# Substitutions in a minibinder against a Burkholderiales STAS/SEC14 domain-containing protein

The surface covered by the binder lay on a STAS/SEC14 domain-containing protein from Burkholderiales. It ran from the target's N-terminal segment, across a largely nonpolar central patch, to a helix bearing both aliphatic and polar side chains. The 64-residue minibinder met it with two helices and their connecting loop.

Target sequence: MKIHGEWKISVVRNVLVRTTAGIFNDEGTLAVFEETKLKAPIEQPWAGLTNAERWEMSTASSLQLFPGMREWAFANNCVCLAIVVPSALKKKIHQQQTGDFPPDKVAYFNDLDSACAWLSNKGFPITRAEYPHAEFLEHSRQFVHD

Starting binder sequence: SLTASQQIYLAVIAVVLALTANVRHDDELGGPRRPSPRQRQLVRRLDELNVELEAALEEERKAQ

Computed backbone of the complex, before any changes:
């Protein structure tokens, strides 16, 4: 089975920044989760920023993998998660697969500016200018529209 | 009876299931890593359903 989906993961101070694009299968989703576990700064309190604005969808079985990753994060010093998904439909699917969390733990945003402001106010500073995946977003735009 | 948004969401589930089956079929045949024409068609259908869902939710909010 081949990996489906494209992603990039970086760490900005104590924020793990994860950007996803395209259609994910189980193998792609597991690869993202493995890289997350390797890079997350679990030795200290940290936050996640997931930018899913280029995420098209995941297979049904891949969506079922999401709760375990979220459980792992919160069990390993994650304080909060900000998720950028500007589609009402995709937000609803993402929320259904990951469950309801208190809004001070998991929050959804339409854009990166709002997500970065929220994380900064929670004590995890990051600005839009520090977002490290601008080139990836531009490349993935061409992939999705083809 | 189902609301308009609930009916649209059922269609979304059907498209996600079709996408899942198509991805698995392409992988069994050794297909490319990039989305196939059929997978792109299914994603476009999800985009259309999102527009319909947003409209239905707005109408339902106004009716309250």

Nothing was measured; all structures and effects on binding were computed. Each step applied one or two substitutions to the working design, meaning the best binder up to that point, and only predicted improvements were carried forward.

## The two ends of the interface

In step 1, predicted binding after p.Glu54Asp was worse than that of the working design. Glu54, on binder helix 2, had rested against target Ala88, which the aspartate only grazed, and binder Pro35 also lost contact with target Phe143. Because the charge was unchanged, the shorter reach was the likelier cause.

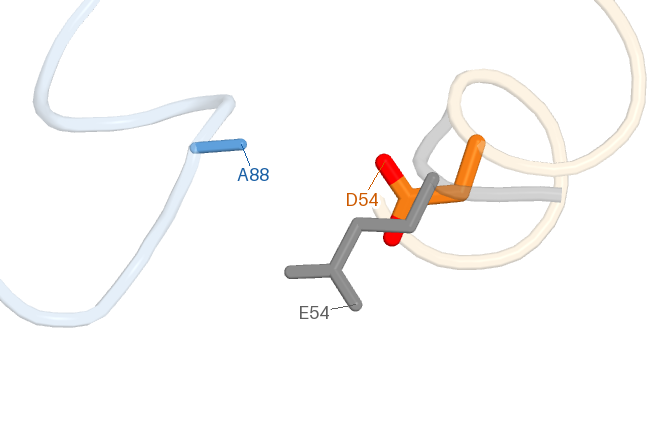
Binder p.Glu54Asp is shown with the old side chain in gray, the new one in orange and target Ala88 in blue. Only one of the repeated predictions is pictured each time, with dashes for its possible hydrogen bonds; some don't hold up in repeat predictions, and the text doesn't count them.

In step 2, the binder with p.Val23Arg was expected to bind far less avidly than the working design. Val23, on binder helix 1, had nestled against target His4 and Thr59. The variant could not be placed reliably, but a long, charged side chain plausibly fitted poorly where a compact, nonpolar one had sat.

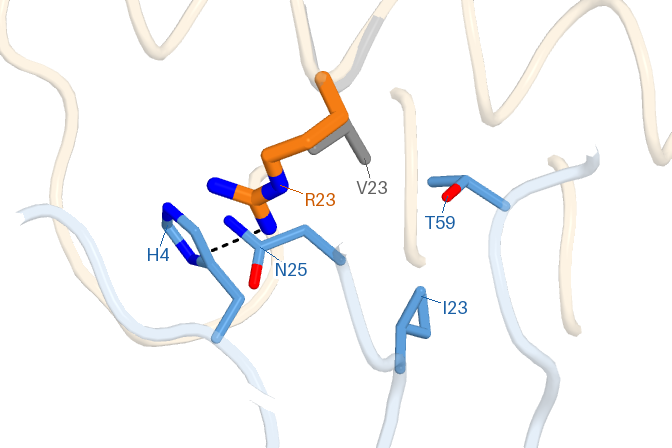
Binder p.Val23Arg is shown with target His4, Ile23, Asn25 and Thr59.

Step 3, combining p.Val23Gln and p.Asp47Glu, was predicted to be strongly affinity-lowering. The same valine became longer and polar, while position 47 on binder helix 2, previously near target Glu56, kept its negative charge. The new contacts were uncertain. The result was consistent with a preference for valine at binder position 23, although the two effects were not separated.

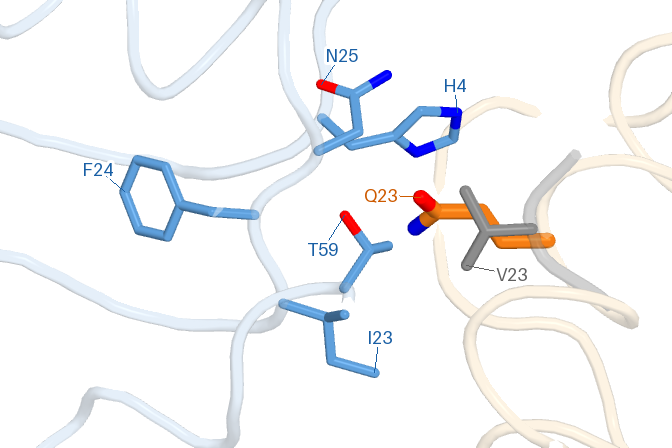
Binder p.Val23Gln is shown with target His4, Ile23, Phe24, Asn25 and Thr59.

In step 4, modelled binding after p.Asp27Lys was worse than that of the working design. Asp27, on binder helix 1, had touched target Met1 and His4 and hydrogen-bonded to the histidine. No dependable arrangement emerged for the variant, but a lysine side chain cannot accept a hydrogen bond as a carboxylate does, which may explain the loss.

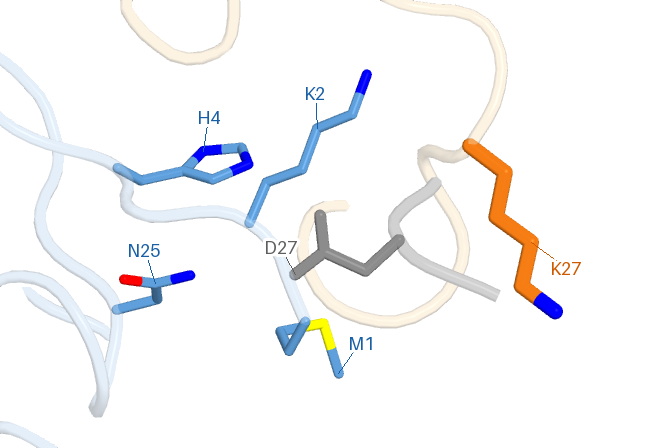
Binder p.Asp27Lys is shown with target Met1, Lys2, His4 and Asn25.

## The surface around target Met57 and Leu89

In step 5, the binder with p.Val12Glu and p.Asn50Leu was expected to bind far less avidly than the working design. Val12, on binder helix 1, had lain against target Leu89 and Ile93. Asn50, on binder helix 2, had hydrogen-bonded to target Ser87 and the backbone of Ala88 and Leu89. The variant's placement was unreliable, and either a charge beside nonpolar residues or removal of the amide could have been responsible.

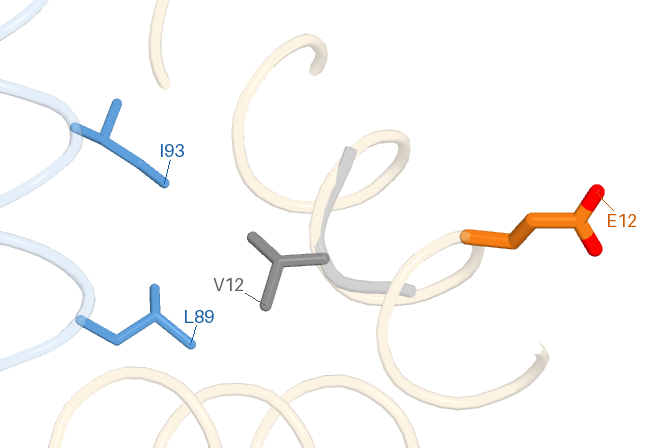
Binder p.Val12Glu is overlaid on the earlier design's pose, with target Leu89 and Ile93.

Step 6, p.Leu46Val, was predicted to be affinity-lowering. Leu46, on binder helix 2, had packed against target Met57, whereas valine only brushed target Met57, Leu89 and Lys90. A salt bridge appeared between binder Asp47 and target Lys90, but apparently did not compensate for the looser nonpolar packing.

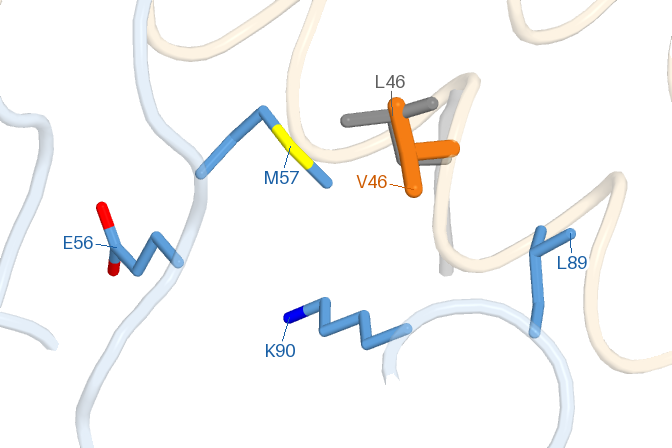
Binder p.Leu46Val is shown with target Glu56, Met57, Leu89 and Lys90.

In step 7, computed binding after p.Leu46Pro was far worse than that of the working design. The complex could not be modelled with confidence. Proline removed the leucine that had met target Met57 and, lacking a backbone amide hydrogen, probably also disrupted binder helix 2.

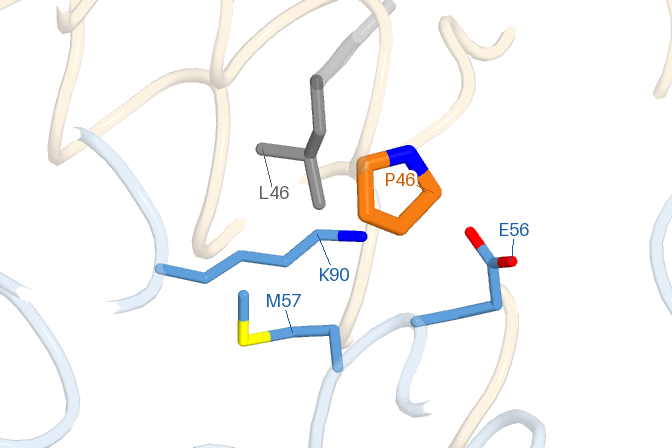
Binder p.Leu46Pro is overlaid on the earlier design's pose, with target Glu56, Met57 and Lys90.

In step 8, the binder with p.Leu19Tyr was expected to bind far less avidly than the working design. Leu19, on binder helix 1, had sat against target Ile23 and Met57 in the central patch. The tyrosine's contacts were unresolved, but its rigid ring and hydroxyl may have been too bulky or too polar for this site.

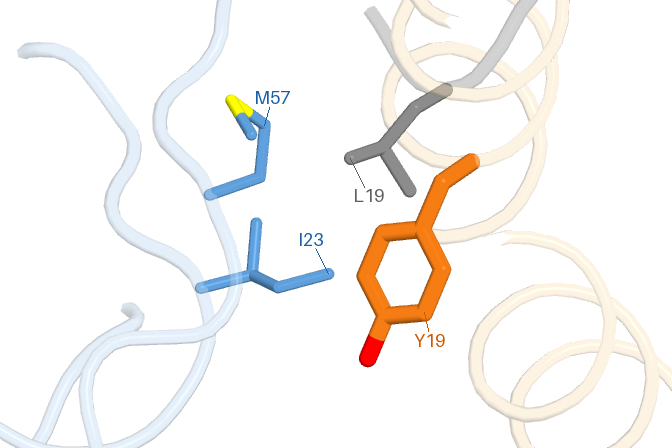
Binder p.Leu19Tyr is shown with target Ile23 and Met57.

Step 9, pairing p.Leu19Tyr with p.Leu46Ile, was predicted to be strongly affinity-lowering. Both binder leucines that had contacted target Met57 were replaced, and no trustworthy geometry resulted. The tyrosine alone had already produced a large loss, so this step showed only that the isoleucine did not rescue it.

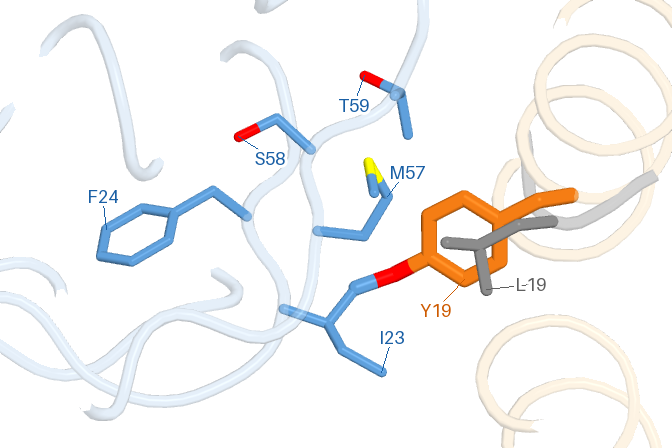
Binder p.Leu19Tyr is shown with target Ile23, Phe24, Met57, Ser58 and Thr59.

In step 10, predicted binding after p.Asn50Tyr was worse than that of the working design. The ring lay against target Ala88 and Leu89 but made none of the asparagine's hydrogen bonds. Binder Tyr9, Leu53 and Glu54 also lost their packing against target Ile93, Leu89 and Ala88, respectively. A small amide seemed better suited than a ring to the target backbone exposed here.

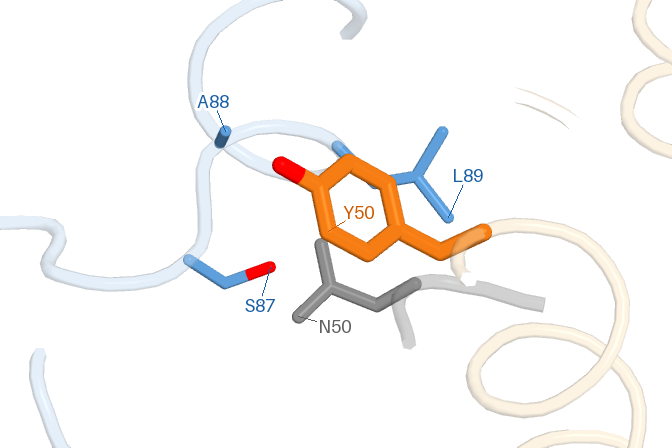
Binder p.Asn50Tyr is shown with target Ser87, Ala88 and Leu89.

In step 11, the binder with p.Leu53Tyr was expected to bind far more avidly than the working design, and replaced it. Leu53, on binder helix 2, had reached only target Leu89, whereas tyrosine spanned Ala88, Leu89 and Lys92. Binder Glu54 also gained a hydrogen bond to the backbone of target Ala88. An aromatic ring can cover both aliphatic residues and the hydrocarbon stem of a lysine. This broader coverage probably outweighed the contacts lost between binder Tyr9 and target Gln96, and between binder Pro35 and target Phe143.

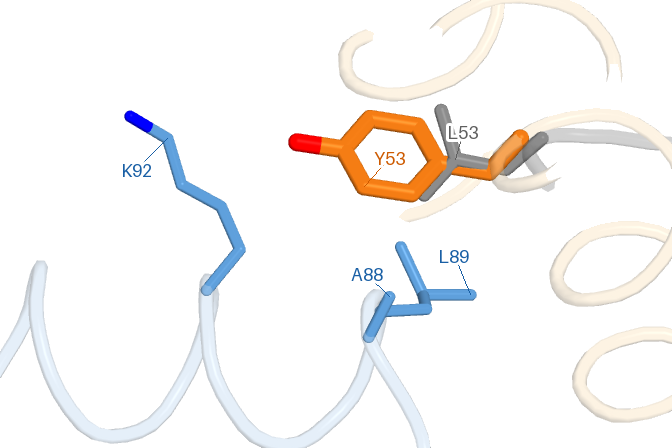
Binder p.Leu53Tyr is shown with target Ala88, Leu89 and Lys92.

## The target's terminal segments

Step 12, combining p.Asn22Val and p.Arg33Ala, was predicted to be affinity-enhancing, and both substitutions were carried forward. Position 22, on binder helix 1, had no persistent target contact before or after. In the binder loop, Arg33 had only skimmed target Lys2, Ile3 and His4 in the working design, whereas alanine packed against Lys2 and formed a backbone hydrogen bond to His4. Binder Asp47 also came near the like-charged target Glu56. The smaller side chain may have let the loop settle closer, but neither substitution was tested alone.

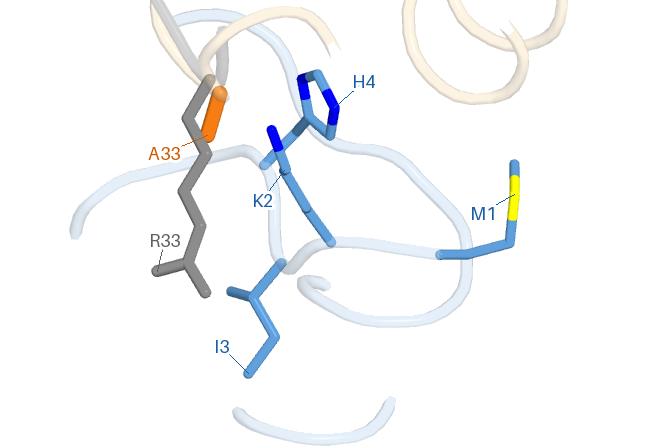
Binder p.Arg33Ala is shown with target Met1, Lys2, Ile3 and His4.

In step 13, modelled binding after p.Arg40Pro was worse than that of the working design. Arg40, on binder helix 2, had made glancing contact with target Asp146. Proline rested on target His145, but backbone hydrogen bonds were lost from binder Gly30 and Gly31 to target Lys2, and from binder Ala33 to target His4. Its constrained backbone may have displaced the preceding loop.

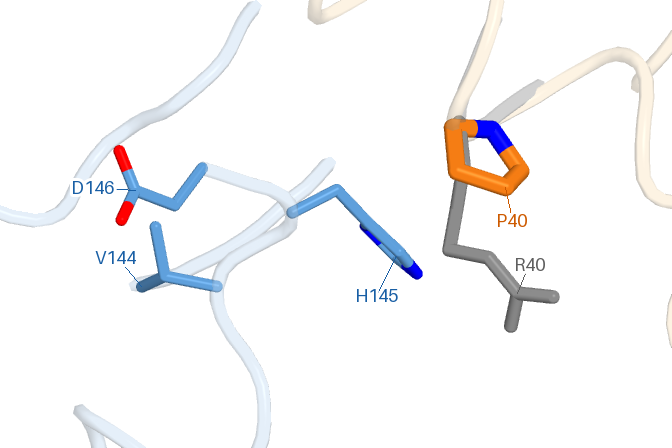
Binder p.Arg40Pro is shown with target Val144, His145 and Asp146.

In step 14, the binder with p.Arg40Ile was expected to bind about as avidly as the working design, which was retained. Isoleucine gave up the marginal contact with target Asp146 and made no lasting replacement. The preceding loss therefore probably reflected the introduction of proline more than the removal of arginine.

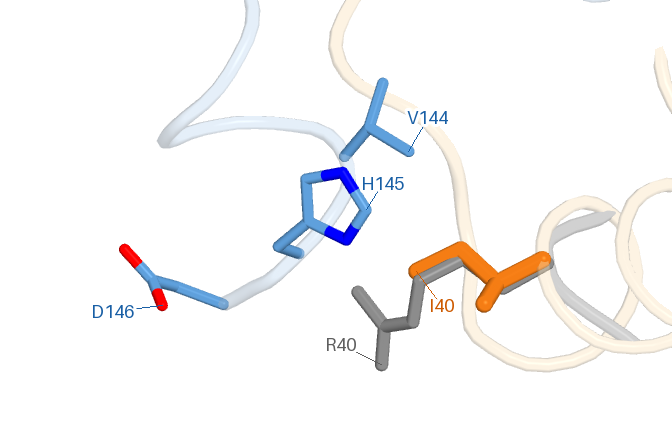
Binder p.Arg40Ile is shown with target Val144, His145 and Asp146.

## Binder helix 1 and the adjoining loop

Step 15, p.Val12Gly, was predicted to be affinity-enhancing and entered the working design. Valine had packed against target Leu89 and Ile93, whereas glycine scarcely reached Ile93. However, binder Ile13 now met target Ile93 and Gln97, and binder Tyr9 hydrogen-bonded to that glutamine. Although glycine usually destabilizes a helix, removing the side chain may have allowed its neighbours to approach the target.

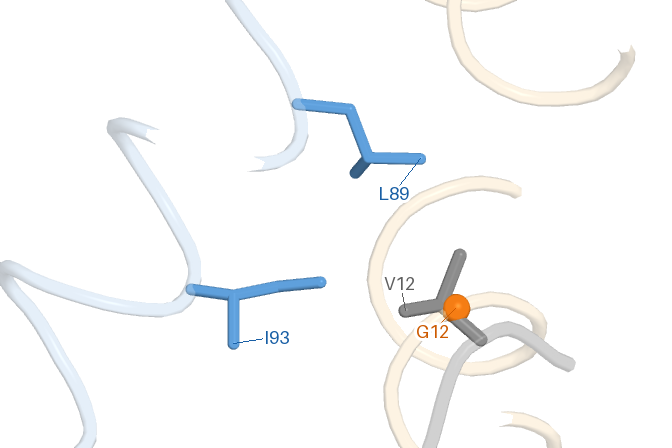
Binder p.Val12Gly is shown with target Leu89 and Ile93.

In step 16, computed binding after p.Tyr9Leu and p.Gly31Asn was on par with that of the working design, and neither was kept. Binder Tyr9 had contacted target Lys92, Ile93 and Gln96 and hydrogen-bonded to Gln97. Leucine retained only Lys92, and binder Ile13 lost its packing too. In the loop, binder Asn31 preserved the backbone hydrogen bond to target Lys2. The contacts did not explain why these losses carried no net cost.

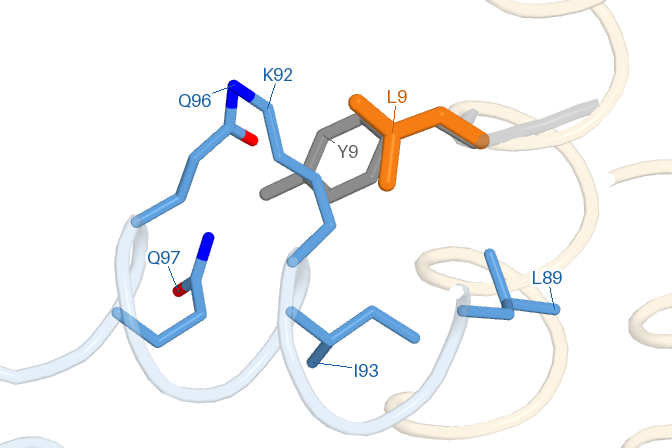
Binder p.Tyr9Leu is shown with target Leu89, Lys92, Ile93, Gln96 and Gln97.

In step 17, the binder with p.Val16Leu was expected to bind about as avidly as the working design, and was not adopted. Both side chains on binder helix 1 met target Met57 and Ala60, while leucine exchanged target Ile93 for Leu63. Trading one nonpolar contact for another appeared to change little.

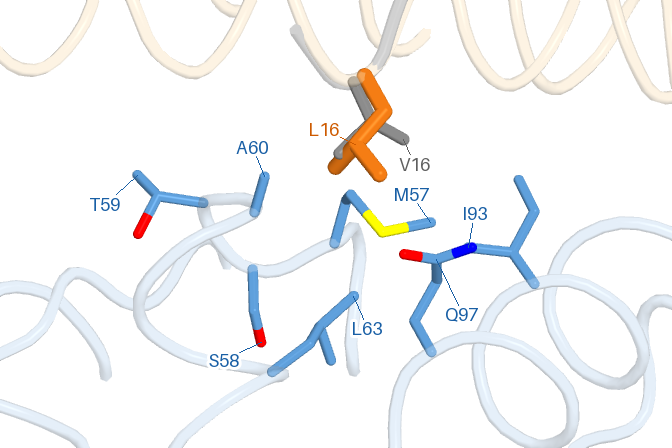
Binder p.Val16Leu is shown with target residues including Met57, Ala60, Leu63 and Ile93.

Step 18, combining p.Val22Ala and p.Ala33Gly, was predicted to be affinity-preserving and left the working design unchanged. Binder position 22 again had no sustained target contact. Binder Gly33 lacked the alanine's backbone hydrogen bond to target His4 and only lightly touched target Lys2, Ile3 and His4, suggesting that this bond was dispensable.

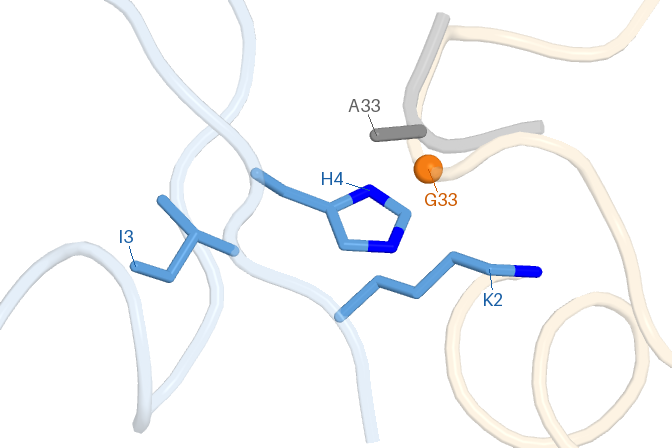
Binder p.Ala33Gly is shown with target Lys2, Ile3 and His4.

In step 19, predicted binding after p.Ala33Gly alone was on par with that of the working design, so alanine stayed. The bond to target His4 again gave way to faint contacts, and binder Gly30 lost its backbone hydrogen bond to target Lys2. Either small residue thus seemed acceptable at binder position 33, and comparison with step 18 suggested little difference between valine and alanine at position 22.

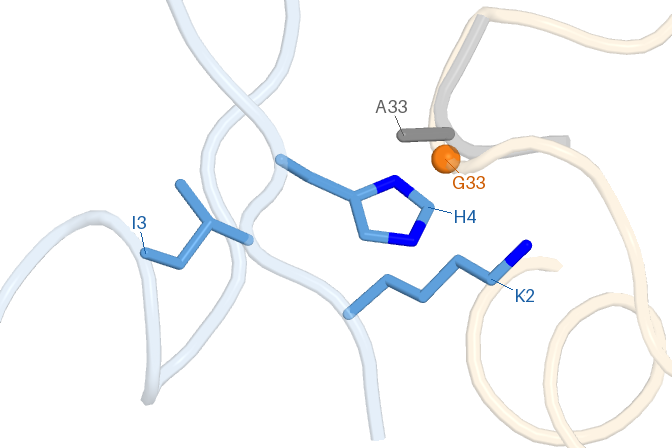
Binder p.Ala33Gly is shown beside target Lys2, Ile3 and His4.

## The whole interface

The best design overall was the one from step 15, carrying p.Val12Gly, p.Asn22Val, p.Arg33Ala and p.Leu53Tyr. It was predicted to bind far better than the starting design, and its interface was modelled with confidence.

Final binder sequence: SLTASQQIYLAGIAVVLALTAVVRHDDELGGPARPSPRQRQLVRRLDELNVEYEAALEEERKAQ

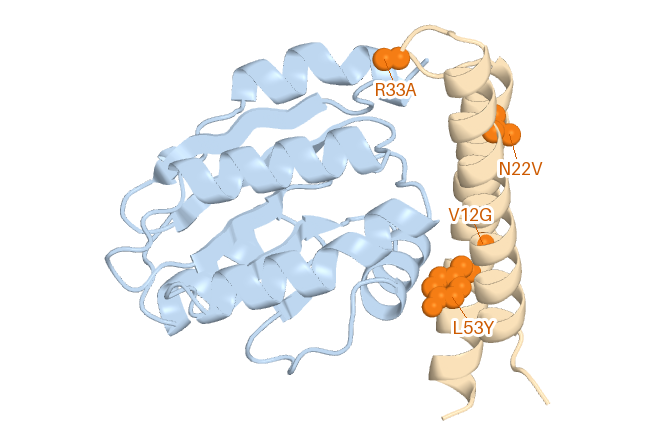
The final complex is shown with the target in pale blue, the binder in pale orange and the side chains that differ from the start as orange spheres.

At the target helix beginning near Ala88, the predictions favored tyrosine at binder position 53, covering target Ala88, Leu89 and Lys92. Beside it, they favored a hydrogen-bonding asparagine at binder position 50 and the reach of glutamate over aspartate at 54. Glycine was preferred to valine at binder position 12, apparently making room for neighbouring contacts. Over target Ile23 and Met57, they favored aliphatic packing, with leucine at binder positions 19 and 46 and either valine or leucine at 16.

Near the target's N terminus, the predictions favored a compact valine at binder position 23, an aspartate at 27 to bond with target His4, and a binder loop with a small residue at 33, although that gain was not separated from the change at 22. They argued against proline at binder positions 40 and 46, a shorter side chain at 46, tyrosine at 19 or 50, long polar side chains at 23, and charge reversal at 27.